Designing a Minibinder Against Dephospho-CoA Kinase

The target is dephospho-CoA kinase, the enzyme that carries out the last step of coenzyme A synthesis; the sequence used may be only one domain of it: MLKVGITGGIGSGKTTICKIFETLGVPVFYADTVAKEIMVNDAILIQGVKDTFGKESYLPGDILNNKHIAGIVFNDAGELAKLNGLVHPAVFRAFDNWVIQLPEKVPYILKEAALLFESGSYKMCDKNILVTAPLELKLDRVMKRDGVTADQVKARMDKQFTDEKKIQMADYLIKNNETDSLINQVMDLHQLFLNTKP
The starting binder is a 77-residue minibinder: SKFFLDATLEFYDKKTGEEVSIDISTIKNKEQLKELLDALNMLFGSDDDDDDEFEAMVEAILDKVSEEFGDDDLFSN

This is the structural model for those sequences.
């Protein structure tokens, strides 16, 4: 089974691309969503978090107390390592359980993650997709929301060296723009991945 | 093992309306940066493609770290 990472920055439309792949019958593991869910649903993880960071880690109604945990782990690298030492095994359990529930002959899956390259999780994938959007679309969204000019947004974005690095690291690009068919790009990759060995 | 990042970053968590402080001076190597990014994304990341405040904070962290480690160290292993 081929594992394909997929990511995209703000305004890229990676969720839309993932939905197109799902329409073709491709299973998608939404890693960031799963990580948040298991913090309140995985009994081993919940008990570990309470034992390590106190019962104040959870609010009434089984709601994660993000401020309590953040106040501990973002000021102490040892405490940060303890949190990840609990979370990473729980994410692996969730992924393994998700794979077991897949149809027996699934040729490939997508793993969607916001920080695919930054976290190093791309190394666990056989191929990696970067979803891009035109700068104009990203600028328009920020301009409307913040009430600022294009030049003001561009000044904040000039330090986006990581986009160039991500393009170099990705195996494939999907361009979410007004001129290129998203469906055709997804279909081309779909055929490629059906014929790609892990 | 490398060296000390001398910065504390503040950001506003839109979901809770609270200010969150991150001491990135505790990051001394690539593994600790990865751990920080994983925890940040788990606690404060969004499925919403237009959470640009979270993205800007991640970029600020990466900018600080690349000044100390260089881009190739961040993405090479």
């Amino acid at each position: 089974m081929l594992k394909v990472g997929i990511t995209g920055g703000i305004g890229s439309g990676k969720t839309t691309i993932c939905k197109i792949f799902e329409t073709l019958g491709v299973p998608v593991f939404y890693a960031d969503t799963v990580a948040k869910e298991i913090m309140v649903n995985d009994a081993i993880l919940i008990q570990g978090v309470k034992d390590t960071f106190g019962k104040e880690s959870y609010l009434p109604g089984d709601i994660l107390n993000n401020k309590h945990i953040a106040g501990i782990v973002f000021n102490d690298a040892g405490e940060l390592a303890k949190l990840n030492g609990l979370v990473h095994p729980a994410v692996f359990r969730a992924f393994d359980n998700w794979v077991i529930q897949l149809p027996e002959k699934v040729p490939y899956i997508l793993k969607e993650a916001a920080l695919l390259f930054e976290s190093g999780s791309y190394k666990m994938c056989d191929k990696n997709i970067l979803v891009t959007a035109p700068l104009e679309l990203k600028l328009d969204r920020v301009m409307k929301r913040d009430g600022v000019t294009a030049d003001q947004v561009k000044a904040r974005m000039d330090k986006q060296f990581t986009d160039e690095k991500k393009i170099q690291m990705a195996d494939y690009l999907i361009k979410n723009n007004e001129t290129d068919s998203l469906i055709n790009q997804v279909m081309d990759l779909h055929q490629l991945f059906l014929n790609t060995k892990p | 093992s490398k060296f000390f990042l001398d910065a504390t970053l503040e950001f506003y968590d839109k979901k809770t309306g609270e200010e969150v402080s991150i001491d990135i001076s505790t990051i001394k190597n690539k593994e600790q940066l990865k751990e920080l990014l994983d925890a940040l994304n788990m606690l404060f990341g969004s499925d919403d493609d237009d959470d640009d405040e979270f993205e800007a904070m991640v970029e600020a962290i990466l900018d600080k770290v690349s000044e100390e480690f260089g881009d190739d160290d961040l993405f090479s292993n």

Nothing here was measured in a laboratory: the structures are computed, and each effect was judged by how well a structure prediction model scored the interface.

In the starting model, the binder's first helix lay along a largely hydrophobic part of the target. Binder residues L36, L40, L43 and F44 all packed against the target's F74, while M42 sat among A35, M39, L83 and V87. The loop after that helix was rich in aspartates and ran past the target's K14 and R145. The second helix passed I10, L115, Q160 and E118, and the third touched the target near F161 and K165. On the binder's second strand, I22 also met F74, and E18 paired with K67. Edits were then tried on the best design so far, called the template here.

The first design carried N41Q, S46H and D50E. Entry note: this variant is predicted to bind the target about as tightly as the template. N41, in the first helix, had hydrogen-bonded to the target's D32 and packed on L115; Q41 kept the hydrogen bond but not the L115 contact. Position 46, in the loop, only grazed K36 either way. The backbone of D50 lost its hydrogen bond to R145. Glutamine is still polar and glutamate still acidic, which may be why little changed. The template stayed as it was.

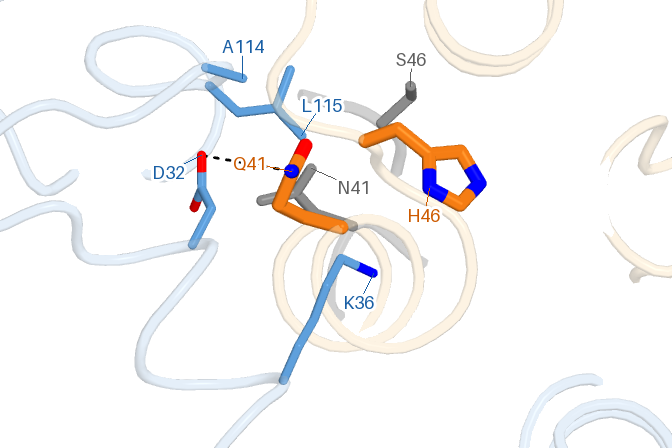
Close-up of N41Q and S46H, with old side chains gray, new ones orange, and the target's D32, K36, A114 and L115 blue. The close-ups each come from a single predicted structure, whose polar contacts are dashed; a bond that most other predictions lack is treated as absent in the text.

Let's talk about N41H with D63V. The pair isn't predicted to change binding to the target. H41 still packed on the target's D32 and L115, though the hydrogen bond to D32 was gone. In the second helix, D63 had made only slight contact with K159 and F161, and V63 made none that lasted. With so little at stake at position 63, a flat result is unsurprising. The template was kept.

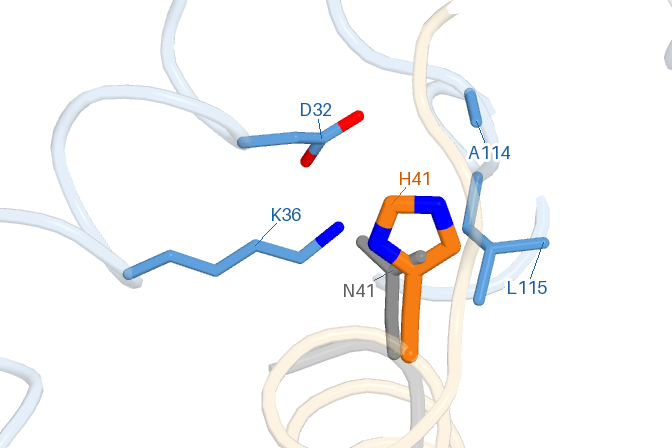
Close-up of N41H, with the target's D32, K36, A114 and L115.

The next design made one edit, E59S, in the second helix. In this model, it appears to leave the binder no better or worse at binding the target. E59 had packed on the target's Q160; the smaller S59 touched Q160 and K159 only lightly. The glutamate's size and charge seem to have counted for little here. The edit was not carried forward.

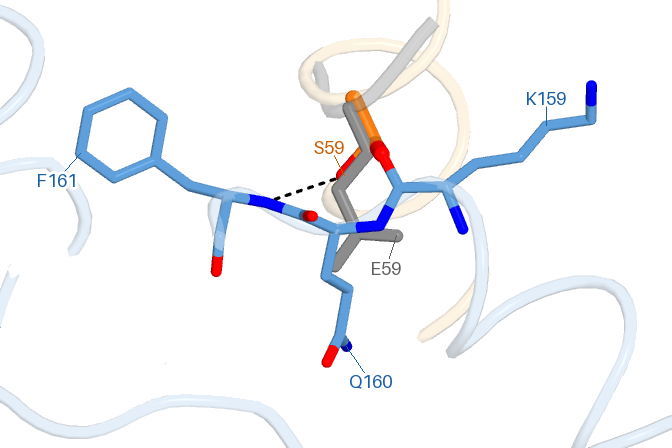
Close-up of E59S, with the target's K159, Q160 and F161.

Then came L40K, D51Y and D71T together. Seemingly, this variant's predicted affinity for the target, compared with that of the template, is lower. L40 had packed on the target's F74 from the first helix, D71 had packed on F161 from the third, and D51 had only brushed I10. The model could not place the new variant with confidence, so its contacts can't be read. A charged lysine in place of a leucine beside F74 is a plausible cause, but the three edits were never separated. All were dropped.

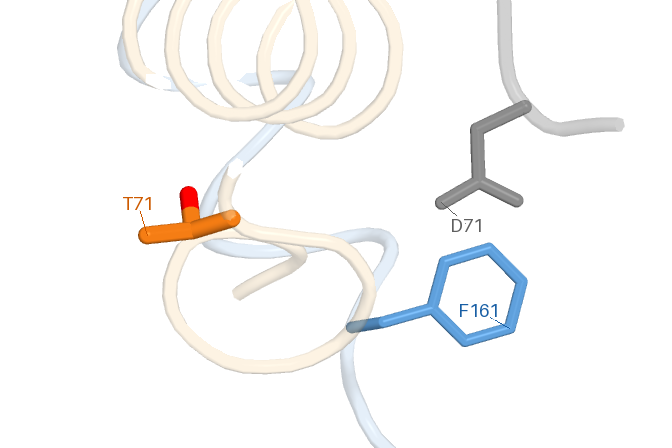
Close-up of D71T, with the variant laid onto the earlier design's pose and the target's F161 shown.

The next design joined T26I to E59S, seen before on its own. By the model's reckoning, the variant is a stronger binder than the template. T26, in the loop before the first helix, had barely met the target's N75 and A77. I26 packed on F74, N75, D76 and A77, while S59 still packed on Q160. Since E59S alone had made no difference, the gain probably came from T26I, whose larger hydrophobic side chain suits a site beside F74. Both edits entered the template.

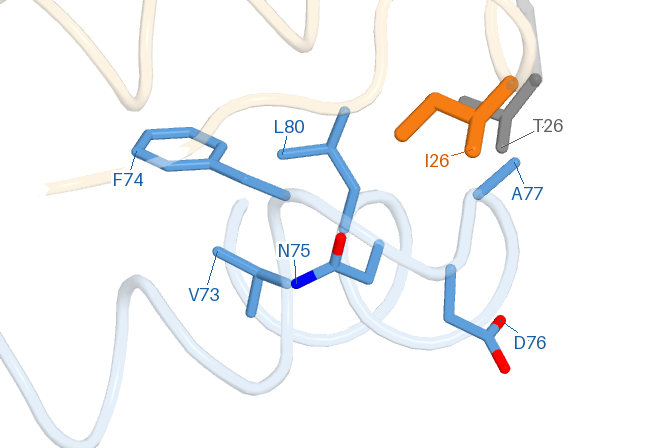
Close-up of T26I, with the target's V73, F74, N75, D76, A77 and L80.

D52Y, at the start of the second helix, is predicted to be favorable for binding. D52 had packed on the target's I10 and R145. Y52 kept I10, gave up R145 and added V142, D146, V148 and R156. Nearby, the binder's D48 formed a salt bridge with R145, and D50 a hydrogen bond to the backbone of G11. The likely reason is size: a broad aromatic ring can cover more of this surface than a short acid. Y52 was carried forward.

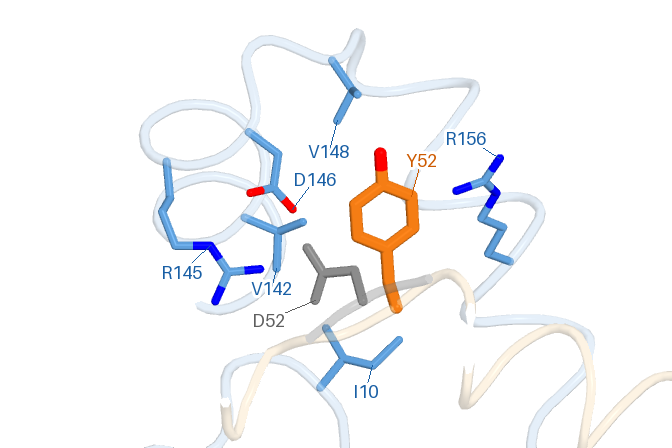
Close-up of D52Y, with the target's I10, V142, R145, D146, V148 and R156.

Entry note: the L43E variant of this binder is predicted to bind the target far less tightly than the template. L43, in the first helix, had packed on the target's I69 and F74, and its backbone had hydrogen-bonded to N66. With E43 the model found no placement it trusted. This was a single edit, so the loss belongs to it, and a negative charge in place of a hydrophobic side chain is the probable reason. L43 was restored.

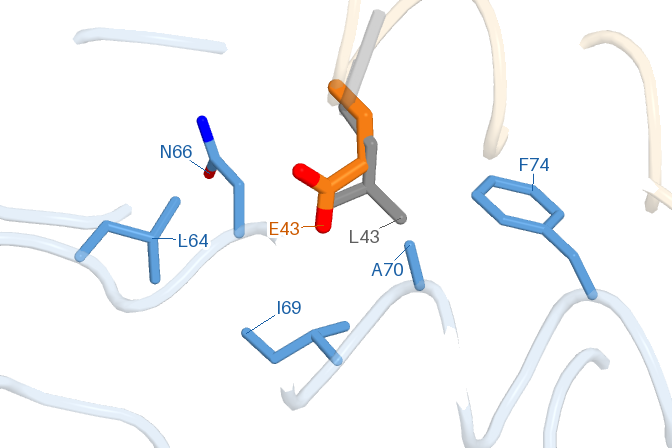
Close-up of L43E, with the target's L64, N66, I69, A70 and F74.

Let's talk about M42L with D49E. Together they are predicted to help binding to the target. L42, in the first helix, kept A35 and M39, lost L83, and packed on K36 and V87. In the loop, E49 kept the salt bridge to K14 and the hydrogen bonds to T15. Both edits preserved the character of the side chain, hydrophobic in one case and acidic in the other. The contacts don't show which one helped, or quite why. Both joined the template.

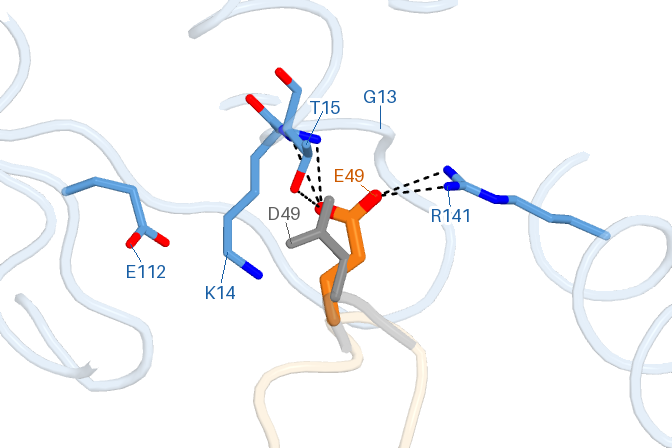
Close-up of D49E, with the target's G13, K14, T15, E112 and R141.

The next design held E35Q, E55Y and L62I. In this model, the three edits appear to leave the binder better at binding the target. Q35, in the first helix, kept every contact of E35: packing on L80, A81 and N84, and a backbone hydrogen bond to N84. In the second helix, Y55 held I10 and Q160 and added A114 and L115, while I62 kept E118 but lost F161. The larger aromatic side chain at 55 made the clearest new contacts, though the credit can't be divided. All three were kept.

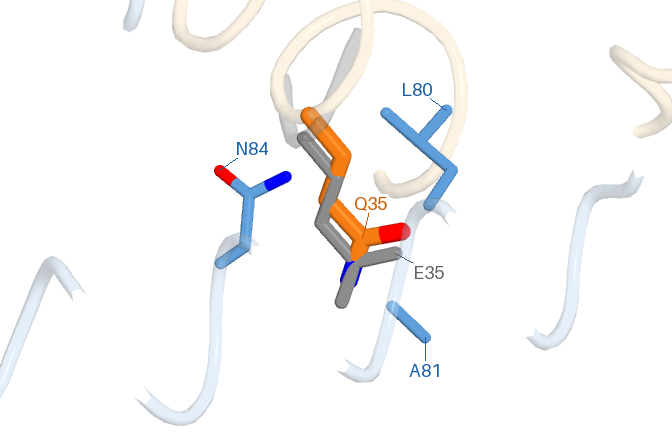
Close-up of E35Q, with the target's L80, A81 and N84.

I22D, L43F and A56Q followed. Seemingly, this variant's predicted affinity for the target, compared with that of the template, is much lower. I22 had packed on the target's F74, L43 on N66, I69 and A70, and A56 on R156. Again no confident placement emerged, so the new contacts are unknown. Putting a charge beside F74 with I22D is the likeliest fault, but L43F and A56Q can't be cleared. None was kept.

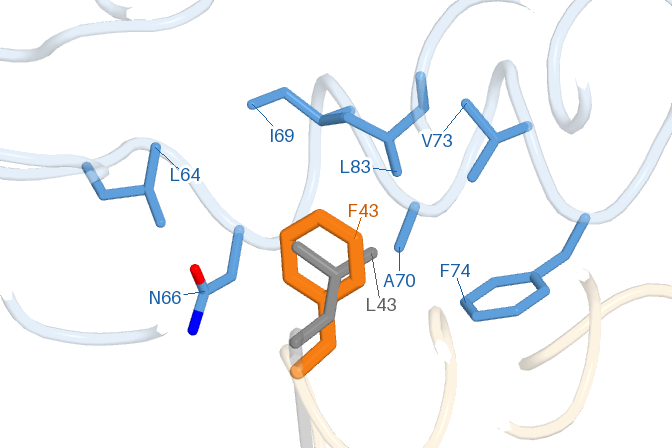
Close-up of L43F, with the target's L64, N66, I69, A70, V73, F74 and L83.

Next came E18H with Y52F. By the model's reckoning, the variant is predicted to be as good a binder as the template. On the second strand, H18 still packed on the target's K67 but lost the salt bridge. F52 kept V142 and R156, gained I10 and V153, and lost D146 and V148. F52 is still aromatic, which may explain the even result: the ring seems to matter more than tyrosine's hydroxyl. The template kept E18 and Y52.

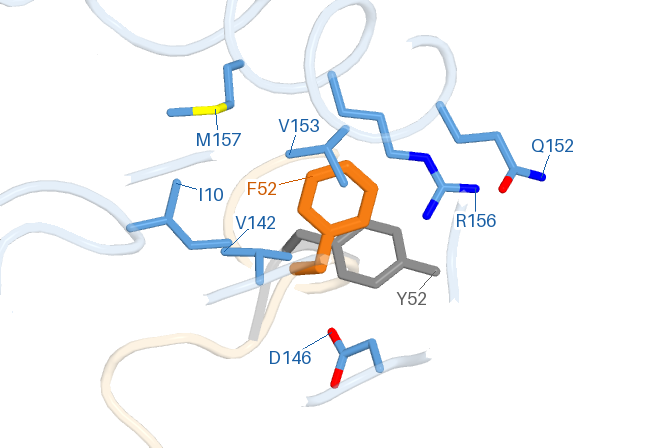
Close-up of Y52F, with the target's I10, V142, D146, Q152, V153, R156 and M157.

I26F, E53F and F75L, taken together, are predicted to be neutral for binding. F26 held all the contacts of I26 and added L80. Position 53, in the second helix, made no steady contact before or after. In the third helix, L75 kept F161 but lost E118. Elsewhere, E18 lost its hold on K67, while K15 formed a salt bridge with D146. Every residue swapped at 26 and 75 stayed hydrophobic, which fits the small effect. The template was unchanged.

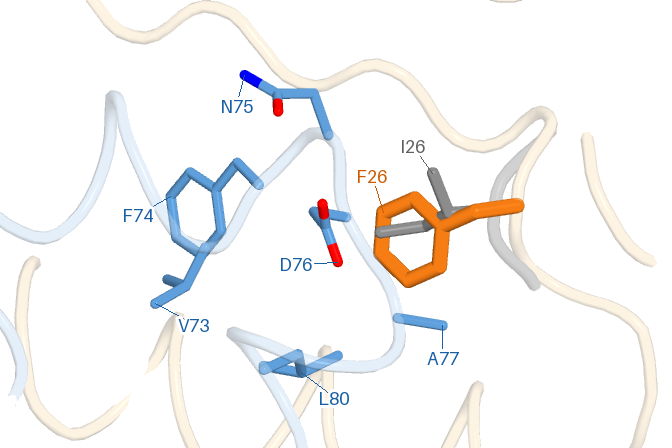
Close-up of I26F, with the target's V73, F74, N75, D76, A77 and L80.

The next design brought E19I, I22L and S59E. Entry note: this variant is predicted to bind the target about as tightly as the template. L22 packed on F74 just as I22 had, one hydrophobic side chain standing in for another. I19 had no steady contact, and E59 lost the packing on K159 and Q160 that S59 had made, along with hydrogen bonds to their backbones. The edits were set aside.

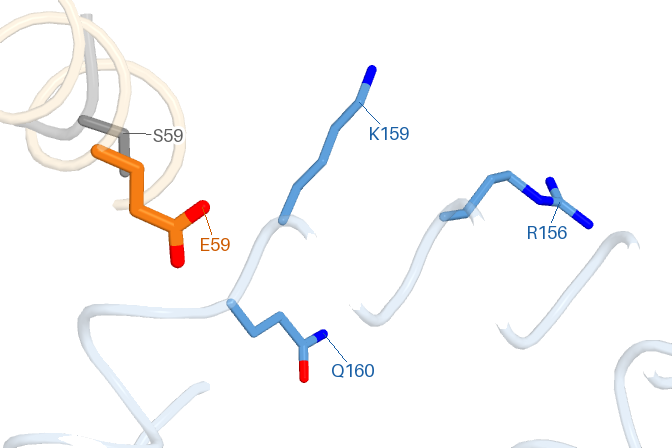
Close-up of S59E, with the target's R156, K159 and Q160.

Let's talk about Y12R, K34E and A60E. Together they are predicted to help binding to the target. K34, in the first helix, had packed on S119 with its positive charge close to the target's K123. E34 kept S119 and removed that clash of like charges, the most readable reason for the gain. R12, on the first strand, touched nothing steadily, and E60, in the second helix, only grazed K159. No variant tested K34E alone, so its share is unproven. All three were carried forward.

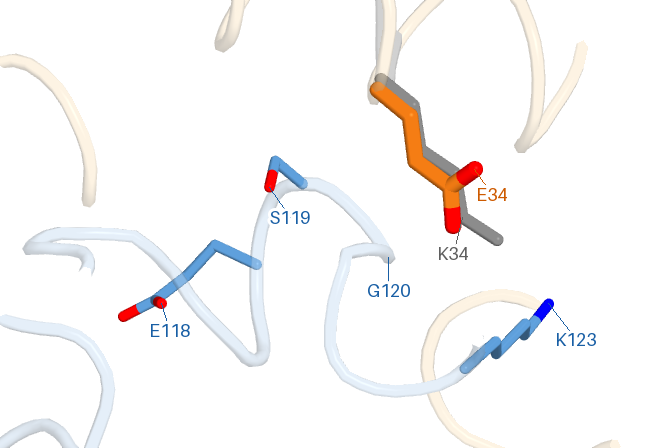
Close-up of K34E, with the target's E118, S119, G120 and K123.

Then T16S, D38T and A56D were combined. In this model, they appear to leave the binder no better or worse at binding the target. D38, in the first helix, had hydrogen-bonded to the target's H88 and S119; T38 barely reached N84 and S119. D56 touched R156 and K159 lightly where A56 had packed on R156, and position 16 made no steady contact. The contacts don't explain why losing D38's hydrogen bonds cost nothing overall. The template stayed put.

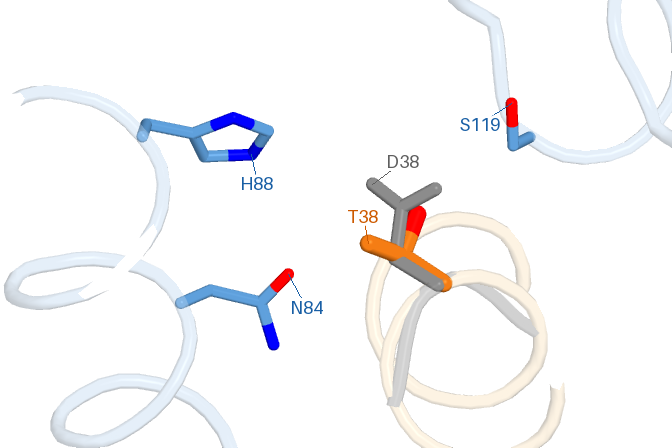
Close-up of D38T, with the target's N84, H88 and S119.

The last design paired Q32Y with D50Y. Seemingly, its predicted affinity for the target, compared with that of the template, is lower. D50, in the loop, had made a salt bridge with R145 and a hydrogen bond to the backbone of G11. Y50 packed on G11, R141 and R145 but had no charge to offer R145, a likely reason for the loss. Y32 only brushed L80, much as Q32 had, though the two edits weren't tested apart. Neither was kept.

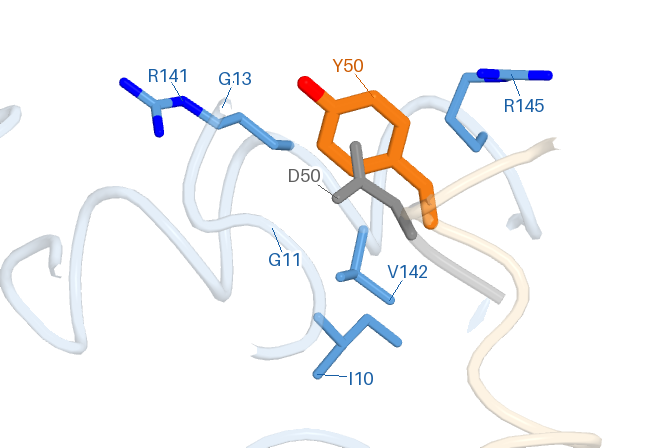
Close-up of D50Y, with the target's I10, G11, G13, R141, V142 and R145.

The best design is therefore the template that took in Y12R, K34E and A60E. It also carries T26I, E35Q, M42L, D49E, D52Y, E55Y, E59S and L62I, and is predicted to bind far better than the starting design: SKFFLDATLEFRDKKTGEEVSIDISIIKNKEQLEQLLDALNLLFGSDDEDDYEFYAMVSEIIDKVSEEFGDDDLFSN

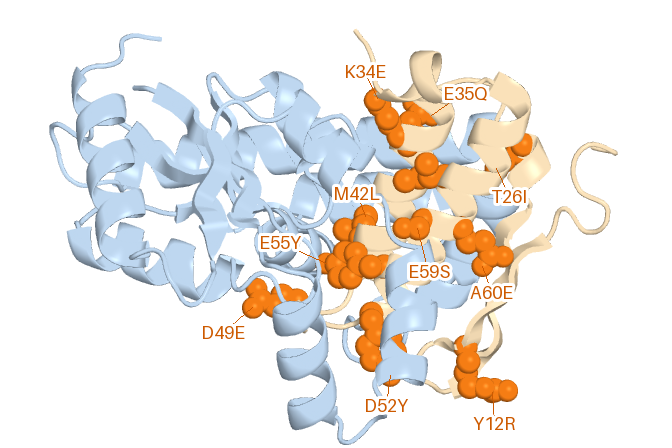
The whole final complex, with the target pale blue, the binder pale orange, and side chains that differ from the start as orange spheres.

What does this target want from a binder? Around its F74, the predictions favor hydrophobic side chains. L43 is the firmest case, since glutamate there was ruinous on its own. Position 22 accepted leucine or isoleucine, and aspartate appeared only in a failed combination; L40 tells a similar, equally tentative story. Position 26 did well with isoleucine, and phenylalanine held level. Near I10, V142 and R156, an aromatic residue at 52 is favored, with tyrosine and phenylalanine about equal. Tyrosine at 55 may help too, though it came with other edits.

Near the target's K14 and R145, the predictions favor acids in the binder's loop: glutamate works at 49, and aspartate looks worth keeping at 50. At 34, close to K123, glutamate seems a better choice than lysine, again from a combined design. Other positions look forgiving: 59 took serine or glutamate, and 41 took glutamine or histidine, without a clear change. The salt bridge from E18 to K67 also seems dispensable. The main things to avoid are charges buried against the F74 patch and positive charges facing the target's lysines.